# Side-chain edits in a minibinder against a phage envelope protein

The target was a phage envelope protein from Lactobacillales, or possibly one domain of it. Its binding site spanned helices, strands and loops, with many aromatic and aliphatic side chains among polar and charged ones.

Target sequence: MGLDYQEIEKIINNETNAGGFAELIKNFKEIGVSHYEYRVAAGMYRYYDEDSSIDIQFNGIPKPVVPIESAEKIKQAVKRAQAGEITFEQFTELAGEAGIAYWATDISKMVVNYYGIQGSLLLSEPISEV

Starting minibinder, 84 residues: MKKNSNLKKMLKEIKNQIEKLIKYLEEKLKKEGKLSEEGRKIFKLLKNAYNFLEYIEKKGMYSFFILLFLKEMYKAAEYMLKKE

Predicted complex (target, then binder):
Amino acid sequence: MGLDYQEIEKIINNETNAGGFAELIKNFKEIGVSHYEYRVAAGMYRYYDEDSSIDIQFNGIPKPVVPIESAEKIKQAVKRAQAGEITFEQFTELAGEAGIAYWATDISKMVVNYYGIQGSLLLSEPISEV
Amino acid sequence: MKKNSNLKKMLKEIKNQIEKLIKYLEEKLKKEGKLSEEGRKIFKLLKNAYNFLEYIEKKGMYSFFILLFLKEMYKAAEYMLKKE
């Protein structure tokens, strides 16, 4: 009975997450998507293939984007989302309150980059930090 | 427990949407006898995503960023299926 639950969880997570998630990344690339964005004011996704971009007016939830960028506010919103304290819609609202125009997922680098309305990169977070 | 409540809801919503897309492709396969090359790639992606979501659900290993990625992935897949 001396097994550490957290140690067992880390072993299983590393083994399965690395294999299962990596296969999902490969599958996603195979359907043609190189990276994509969520645009906060419009409430919509924009997907890119190798040669072009496709603007998809999707069923997102538009939220106001304030003109003052705040790296601290988007950091706090990300932390609250990671902790499970807020919903996706609440996250998009907080991103707008932080001055985030869009975030972009770079599948090749496995990062999410949060860009402000004035063009600044305000936050970069690894996807695999789970 | 309450810490993961929103993430559990997000996971279940994503699973339900992926399952609907999988069922759509299964019905198409039964009616037409095959899927297009793109349809087959999307089917593979969705099946693997569903299995991965079941794994993390059973282990209780919720992550907002993983779930967000999976949501954005099935949205792309849904769009591509509508283009066919």
């Amino acid at each position: 009975m001396g097994l550490d639950y957290q140690e067992i969880e880390k072993i299983i997570n590393n083994e399965t997450n690395a294999g299962g998630f990596a296969e999902l990344i490969k599958n996603f690339k195979e359907i043609g998507v190189s990276h994509y964005e969520y645009r906060v004011a419009a409430g919509m996704y924009r997907y890119y293939d190798e040669d072009s971009s496709i603007d998809i007016q999707f069923n997102g939830i538009p939220k106001p984007v304030v003109p003052i960028e705040s790296a601290e506010k988007i950091k706090q919103a990300v932390k609250r989302a990671q902790a499970g304290e807020i919903t996706f819609e609440q996250f998009t609202e907080l991103a707008g309150e932080a001055g985030i125009a869009y975030w972009a997922t770079d599948i090749s680098k496995m990062v999410v980059n949060y860009y402000g309305i004035q063009g600044s990169l305000l936050l970069s977070e690894p996807i695999s930090e789970v | 427990m309450k810490k993961n409540s929103n993430l559990k809801k997000m996971l279940k919503e994503i699973k339900n949407q992926i399952e609907k897309l999988i069922k759509y492709l299964e019905e198409k396969l039964k009616k037409e006898g095959k899927l297009s090359e793109e349809g087959r790639k999307i089917f593979k992606l969705l099946k693997n995503a569903y299995n991965f979501l079941e794994y993390i659900e059973k282990k209780g290993m919720y992550s907002f960023f993983i779930l967000l990625f999976l949501k954005e992935m099935y949205k792309a897949a849904e769009y591509m299926l509508k283009k066919e």

All structures and binding outcomes were computational estimates, and none was measured. Each mutant was made by editing the binder and was compared with the baseline, the best design up to that point.

Mutant 1. The edits were leucine 45 to phenylalanine and phenylalanine 69 to glutamate. Leu45 had touched target Asn27, Phe28 and Ile31, while Phe69 lay among target Phe21, Ile25, Phe28 and Tyr36. The mutant ranked worse and was dropped. It could not be placed reliably on the target. Burying a charge among nonpolar residues was a plausible cause, although the added bulk at 45 may have contributed.

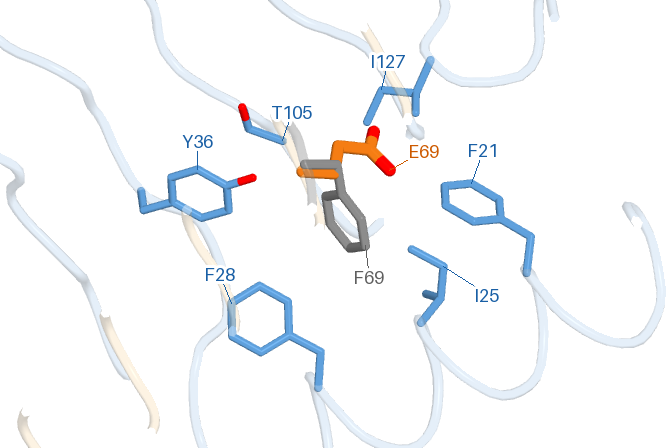
Phenylalanine 69 (gray) to glutamate (orange), overlaid on the baseline pose, with target residues including Phe21, Ile25 and Phe28 in blue. Each close-up shows one of several predicted models, with close polar atoms joined by dashes; the discussion ignores those that don't recur across predictions.

Mutant 2. The single edit was alanine 76 to isoleucine, in the third helix, where alanine had met target Phe28 and Tyr47. It was predicted to boost binding and entered the baseline. Ile76 rested against target Phe28 and Val33, probably filling hydrophobic space beyond the reach of a methyl group. Binder Glu72 also gained a hydrogen bond to target Tyr45.

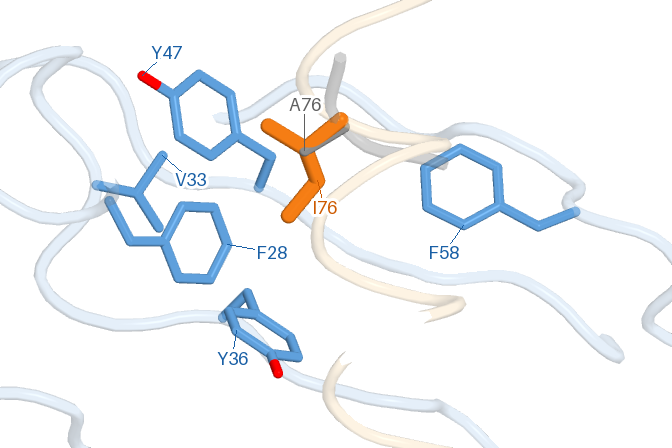
Alanine 76 to isoleucine, beside target Phe28, Val33, Tyr36 and Tyr47.

Mutant 3. Lysine 71 to proline was paired with lysine 75 to phenylalanine. Lys71 had grazed target Asn59, and Lys75 had leaned on target Phe58. The pair ranked far worse and was discarded. Phe75 reached both of those target residues, whereas Pro71 made no lasting contact. Proline lacks a backbone amide hydrogen and probably disturbed the third helix, which supplied much of the interface.

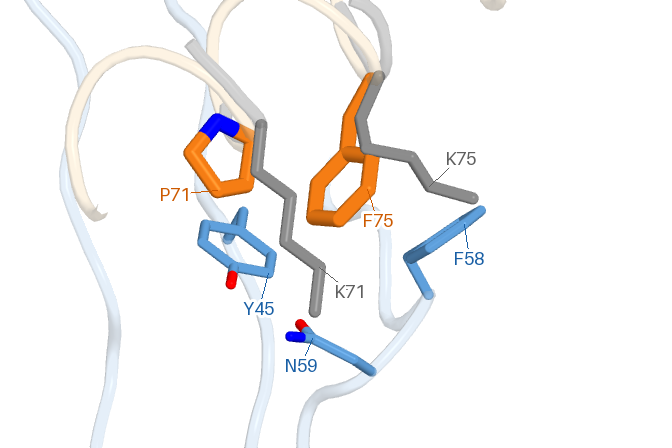
Lysine 71 to proline and lysine 75 to phenylalanine, near target Tyr45, Phe58 and Asn59.

Mutant 4. The edits were phenylalanine 69 to aspartate and tyrosine 79 to methionine. Phe69 had contacted target Phe21, Ile25, Phe28 and Ile127, and Tyr79 had covered target Ile54 and Ile56. The mutant was predicted to bind far more weakly and was not kept. No dependable binding arrangement emerged. As in mutant 1, an acid in a hydrophobic pocket was the likely problem, though again it was not tested alone.

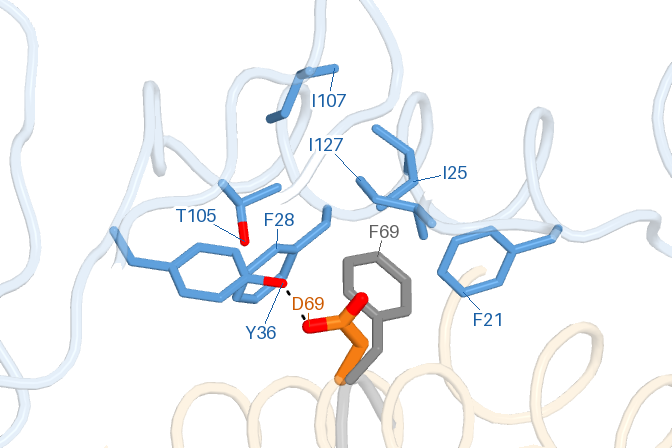
Phenylalanine 69 to aspartate, among target Phe21, Ile25, Phe28 and Ile127.

Mutant 5. Isoleucine 56 to leucine, in the second helix, accompanied methionine 61 to lysine, in the following loop. Binder Ile56 had lacked a regular partner, while Met61 touched target Val130. The ranking was about the same, and the baseline stood. Neither new residue held a contact, suggesting that the methionine's had contributed little.

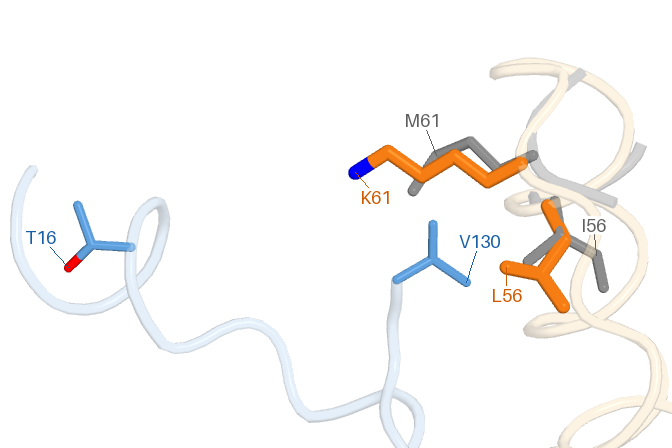
Isoleucine 56 to leucine and methionine 61 to lysine, with target Thr16 and Val130.

Mutant 6. This combined asparagine 51 to lysine with lysine 75 to methionine. Asn51, in the second helix, had made no consistent contact, and Lys75 had met target Phe58. The edits were predicted to stabilize the complex, and both were carried forward. Met75 lay across target Tyr45, Phe58 and Asn59, while Lys51 found no regular partner. An uncharged side chain probably suited this aromatic patch, but the lysine might also have helped through distant attraction to the acidic target.

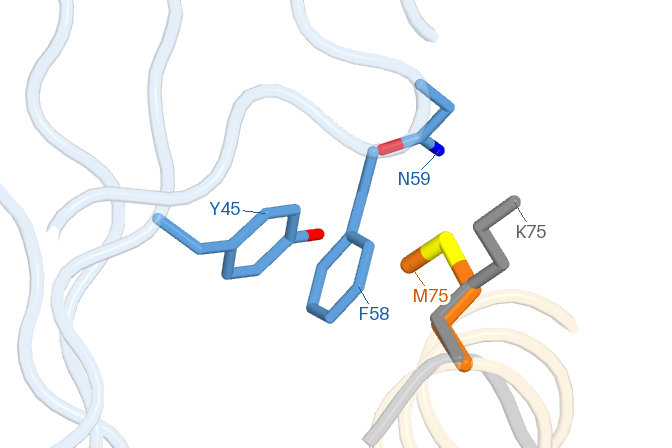
Lysine 75 to methionine, beside target Tyr45, Phe58 and Asn59.

Mutant 7. The edit was alanine 77 to valine, at a third-helix position without a persistent target contact. Predicted binding hardly changed, so alanine stayed. Val77 just brushed target Ile31, and binder Met73 lost contact with target Leu24. The position seemed too peripheral to reward the extra bulk.

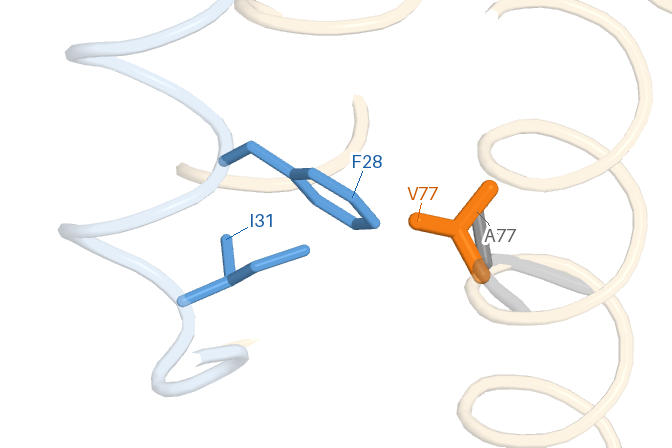
Alanine 77 to valine near target Phe28 and Ile31, with the baseline overlaid on the mutant pose.

Mutant 8. Phenylalanine 65 to tyrosine came with isoleucine 76 to alanine, both in the third helix. Phe65 had nestled against target Val78, Ala81, Gln82 and Phe91, and Ile76 against target Phe28, Val33 and Tyr36. The mutant ranked far worse and was set aside. Tyr65 shifted toward target Val112 and Glu125 and hydrogen-bonded to target Tyr114. Ala76 touched only target Phe28 and Tyr47. Given mutant 2, lost packing at 76 probably contributed.

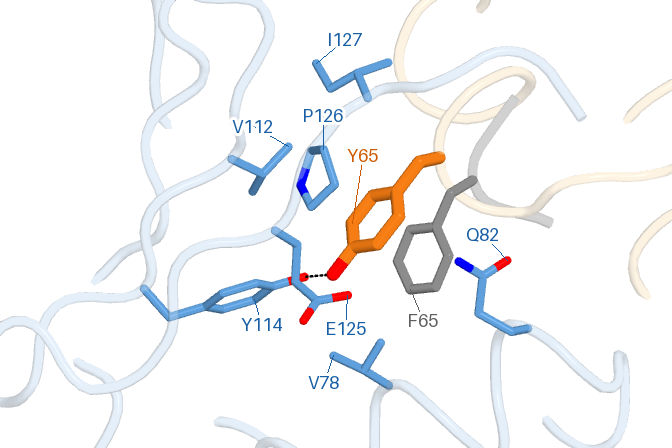
Phenylalanine 65 to tyrosine, with target Val78, Gln82, Val112 and Tyr114.

Mutant 9. Phenylalanine 65 to tyrosine was made alone, altering the ring that had touched target Val78, Ala81, Gln82 and Phe91. It ranked about level with the baseline and was not adopted. Tyr65 again hydrogen-bonded to target Tyr114, and its new contacts apparently offset those it gave up. This implicated Ala76, alone or in combination, in the previous mutant's decline.

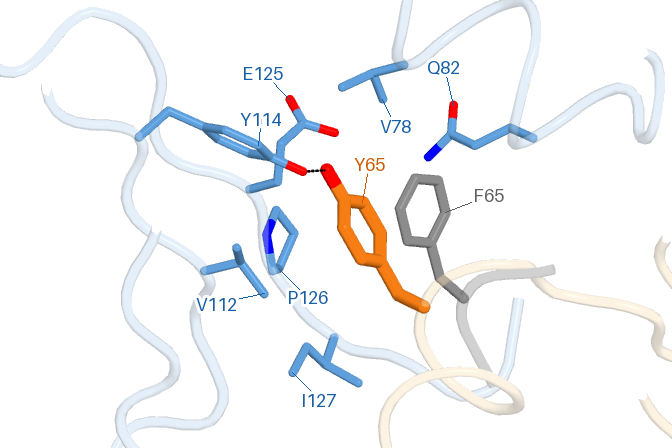
Phenylalanine 65 to tyrosine, near target Val78, Tyr114, Glu125 and Ile127.

Mutant 10. The edits were methionine 75 to lysine and isoleucine 76 to alanine. Met75 had contacted target Tyr45, Phe58 and Asn59, and Ile76 target Phe28, Val33 and Tyr36. Together they were predicted to diminish binding, and neither was kept. Lys75 retained only target Phe58, while Ala76 met target Phe28 and Tyr47. Reduced hydrophobic coverage was the likely reason.

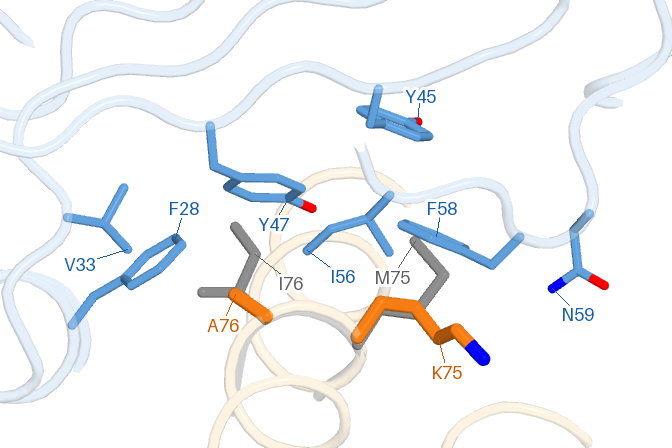
Methionine 75 to lysine and isoleucine 76 to alanine, with target Phe28, Val33, Tyr45 and Phe58.

Mutant 11. The sole edit was isoleucine 76 to leucine, at the position facing target Phe28, Val33 and Tyr36. The mutant ranked worse, and isoleucine remained. Leu76 kept target Phe28 and Val33 but exchanged Tyr36 for Tyr47. Because the two side chains are isomers, the pocket appeared to select for shape as well as hydrophobicity, preferring a branch close to the backbone.

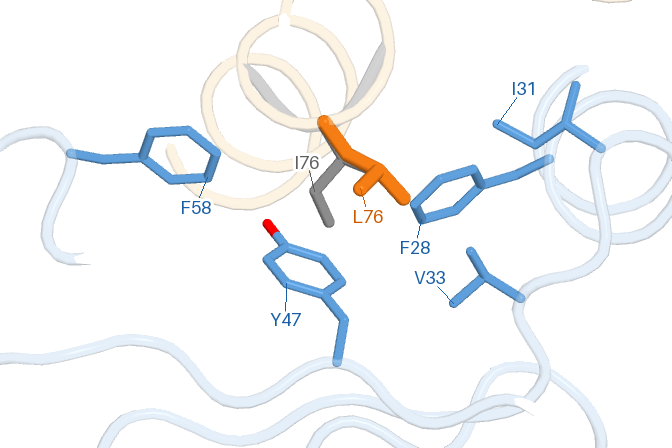
Isoleucine 76 to leucine near target Phe28, Val33 and Tyr47, with the baseline overlaid on the mutant pose.

Mutant 12. Lysine 44 to histidine was combined with tyrosine 55 to serine, both in the second helix. Lys44 had touched target Asn27 and formed a salt bridge with target Glu30, while Tyr55 skimmed target Asn13. Predicted binding was essentially unchanged, and the baseline stood. His44 only grazed target Asn27, and Ser55 held no contact. The salt bridge seemed dispensable, as those exposed to water often are.

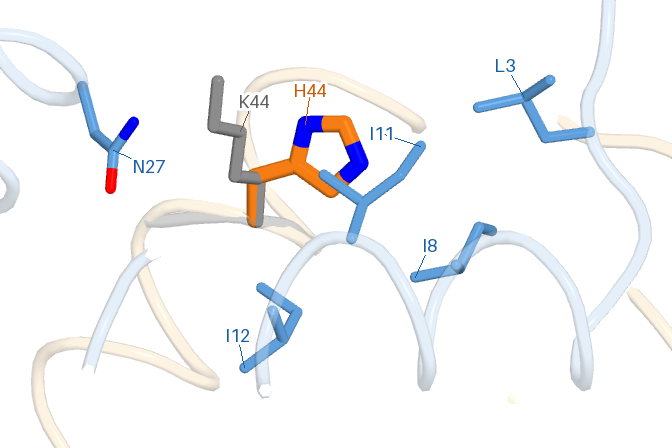
Lysine 44 to histidine with target Ile8, Ile12 and Asn27, the baseline overlaid on the mutant pose.

Mutant 13. The edits were tyrosine 55 to phenylalanine and methionine 73 to isoleucine. Tyr55 had lightly touched target Asn13, and Met73, in the third helix, had rested on target Leu24 and Phe28. The pair was predicted to destabilize the complex and was dropped. Phe55 gained target Ile11, Ile12, Glu15 and Thr16, and Ile73 kept the methionine's partners, so the contacts did not explain the result.

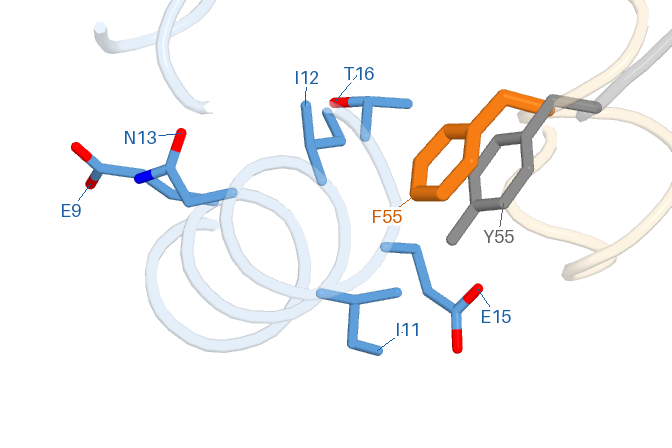
Tyrosine 55 to phenylalanine, beside target Ile11, Ile12, Glu15 and Thr16.

Mutant 14. Lysine 44 to tyrosine accompanied isoleucine 76 to leucine. Lys44 had engaged target Asn27 and Glu30, and Ile76 target Phe28, Val33 and Tyr36. Weaker binding was predicted, leaving the baseline in place. Tyr44 scarcely reached target Asn27, and Leu76 again traded target Tyr36 for Tyr47. In light of mutant 11, the leucine alone could have accounted for the decline.

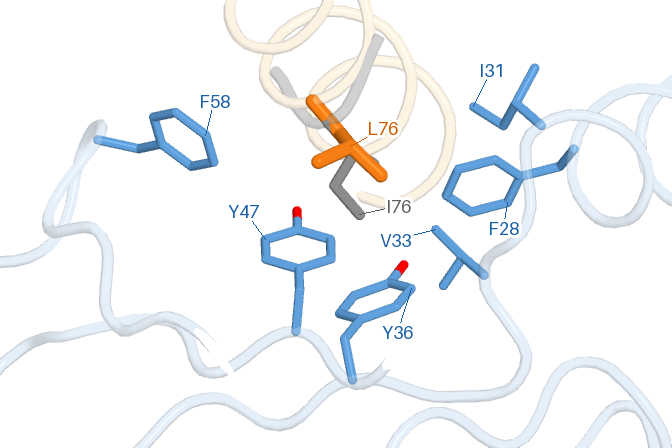
Isoleucine 76 to leucine, among target Phe28, Val33, Tyr36 and Tyr47.

Mutant 15. The edits were phenylalanine 52 to tyrosine and methionine 75 to isoleucine. Phe52, in the second helix, had lain on target Gly20, Phe21 and Leu24, and Met75 on target Tyr45, Phe58 and Asn59. The mutant was predicted to bind more tightly and became the baseline. Tyr52 preserved the ring's contacts and added a hydrogen bond to the backbone of target Val130. Ile75 swapped target Asn59 for the nonpolar target Ile56. Either change, or both, could have produced the gain.

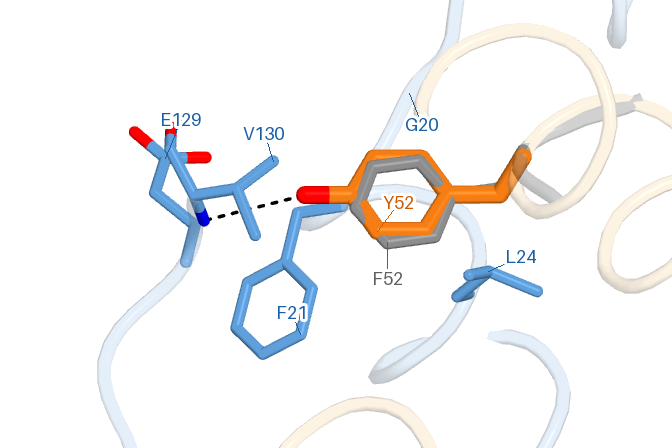
Phenylalanine 52 to tyrosine near target Phe21, Leu24 and Val130, with the baseline overlaid on the mutant pose.

Mutant 16. The edit was serine 63 to aspartate, in the loop before the third helix, where serine had brushed target Val130. The ranking scarcely moved, and serine was retained. Asp63 made the same glancing contact, and its charge was probably tolerated because it could remain in water.

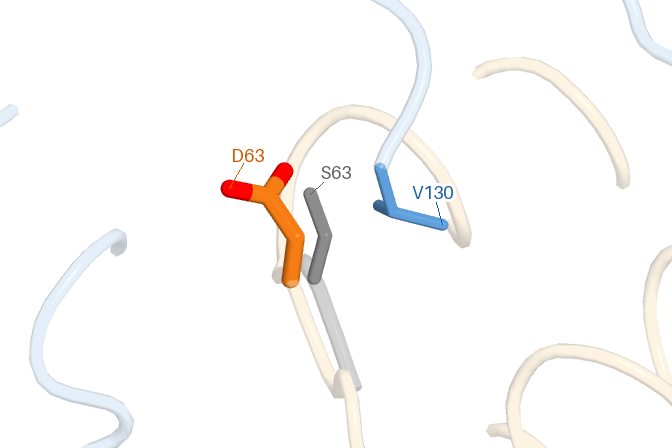
Serine 63 to aspartate, beside target Val130.

Mutant 17. Phenylalanine 43 to tyrosine was paired with glutamate 72 to alanine. Phe43, in the second helix, had touched target Ile12, and Glu72, in the third, had hydrogen-bonded to target Tyr36 and Tyr45. The mutant ranked about the same and was not adopted. Tyr43 had no lasting contact, while Ala72 still lay against both target tyrosines without bonding to them. The glutamate's hydrogen bonds may only have repaid the cost of removing its charge from water.

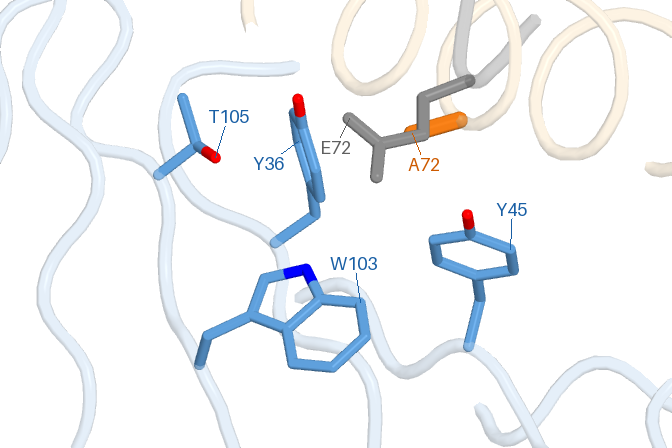
Glutamate 72 to alanine, with target Tyr36, Tyr45, Trp103 and Thr105.

The best design overall was mutant 15, which ranked far better than the start and had a confidently predicted interface. Its net edits were asparagine 51 to lysine, phenylalanine 52 to tyrosine, lysine 75 to isoleucine and alanine 76 to isoleucine.

Final sequence: MKKNSNLKKMLKEIKNQIEKLIKYLEEKLKKEGKLSEEGRKIFKLLKNAYKYLEYIEKKGMYSFFILLFLKEMYIIAEYMLKKE

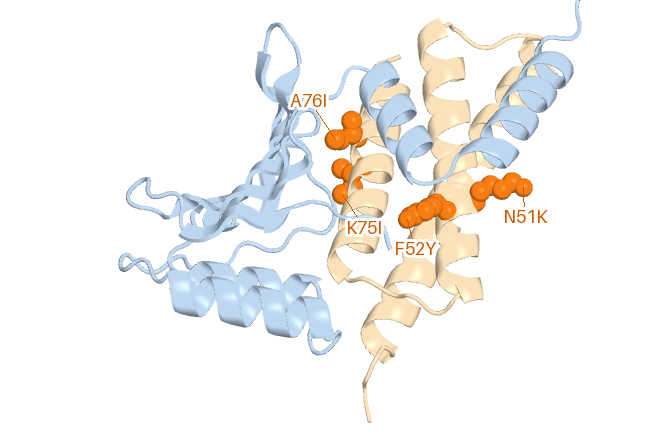
The final complex, with the target pale blue, the binder pale orange and the side chains that differ from the start as orange spheres.

The predictions favored a binder whose third helix presented a closely fitted hydrophobic face. The clearest preference was for isoleucine at 76, against target Phe28, Val33, Tyr36 and Tyr47. Paired edits also supported Phe69 in the pocket around target Phe21 and Ile25, isoleucine or methionine at 75 against target Tyr45 and Phe58, and a second-helix Tyr52 bonding to the backbone of target Val130. Binder position 65 accepted phenylalanine or tyrosine. Binder Leu45, Asn48, Phe64, Ile66, Met73, Tyr79 and Met80 extended the modelled interface but were not tested individually.

The predictions argued against alanine or leucine at binder position 76 and, from paired edits only, against an acid at 69, proline at 71, and Phe55 combined with Ile73. The salt bridge of binder Lys44, the hydrogen bonds of binder Glu72 and the loop residues at 61 and 63 appeared to matter less than nonpolar side chains of suitable shape on an unbroken helix.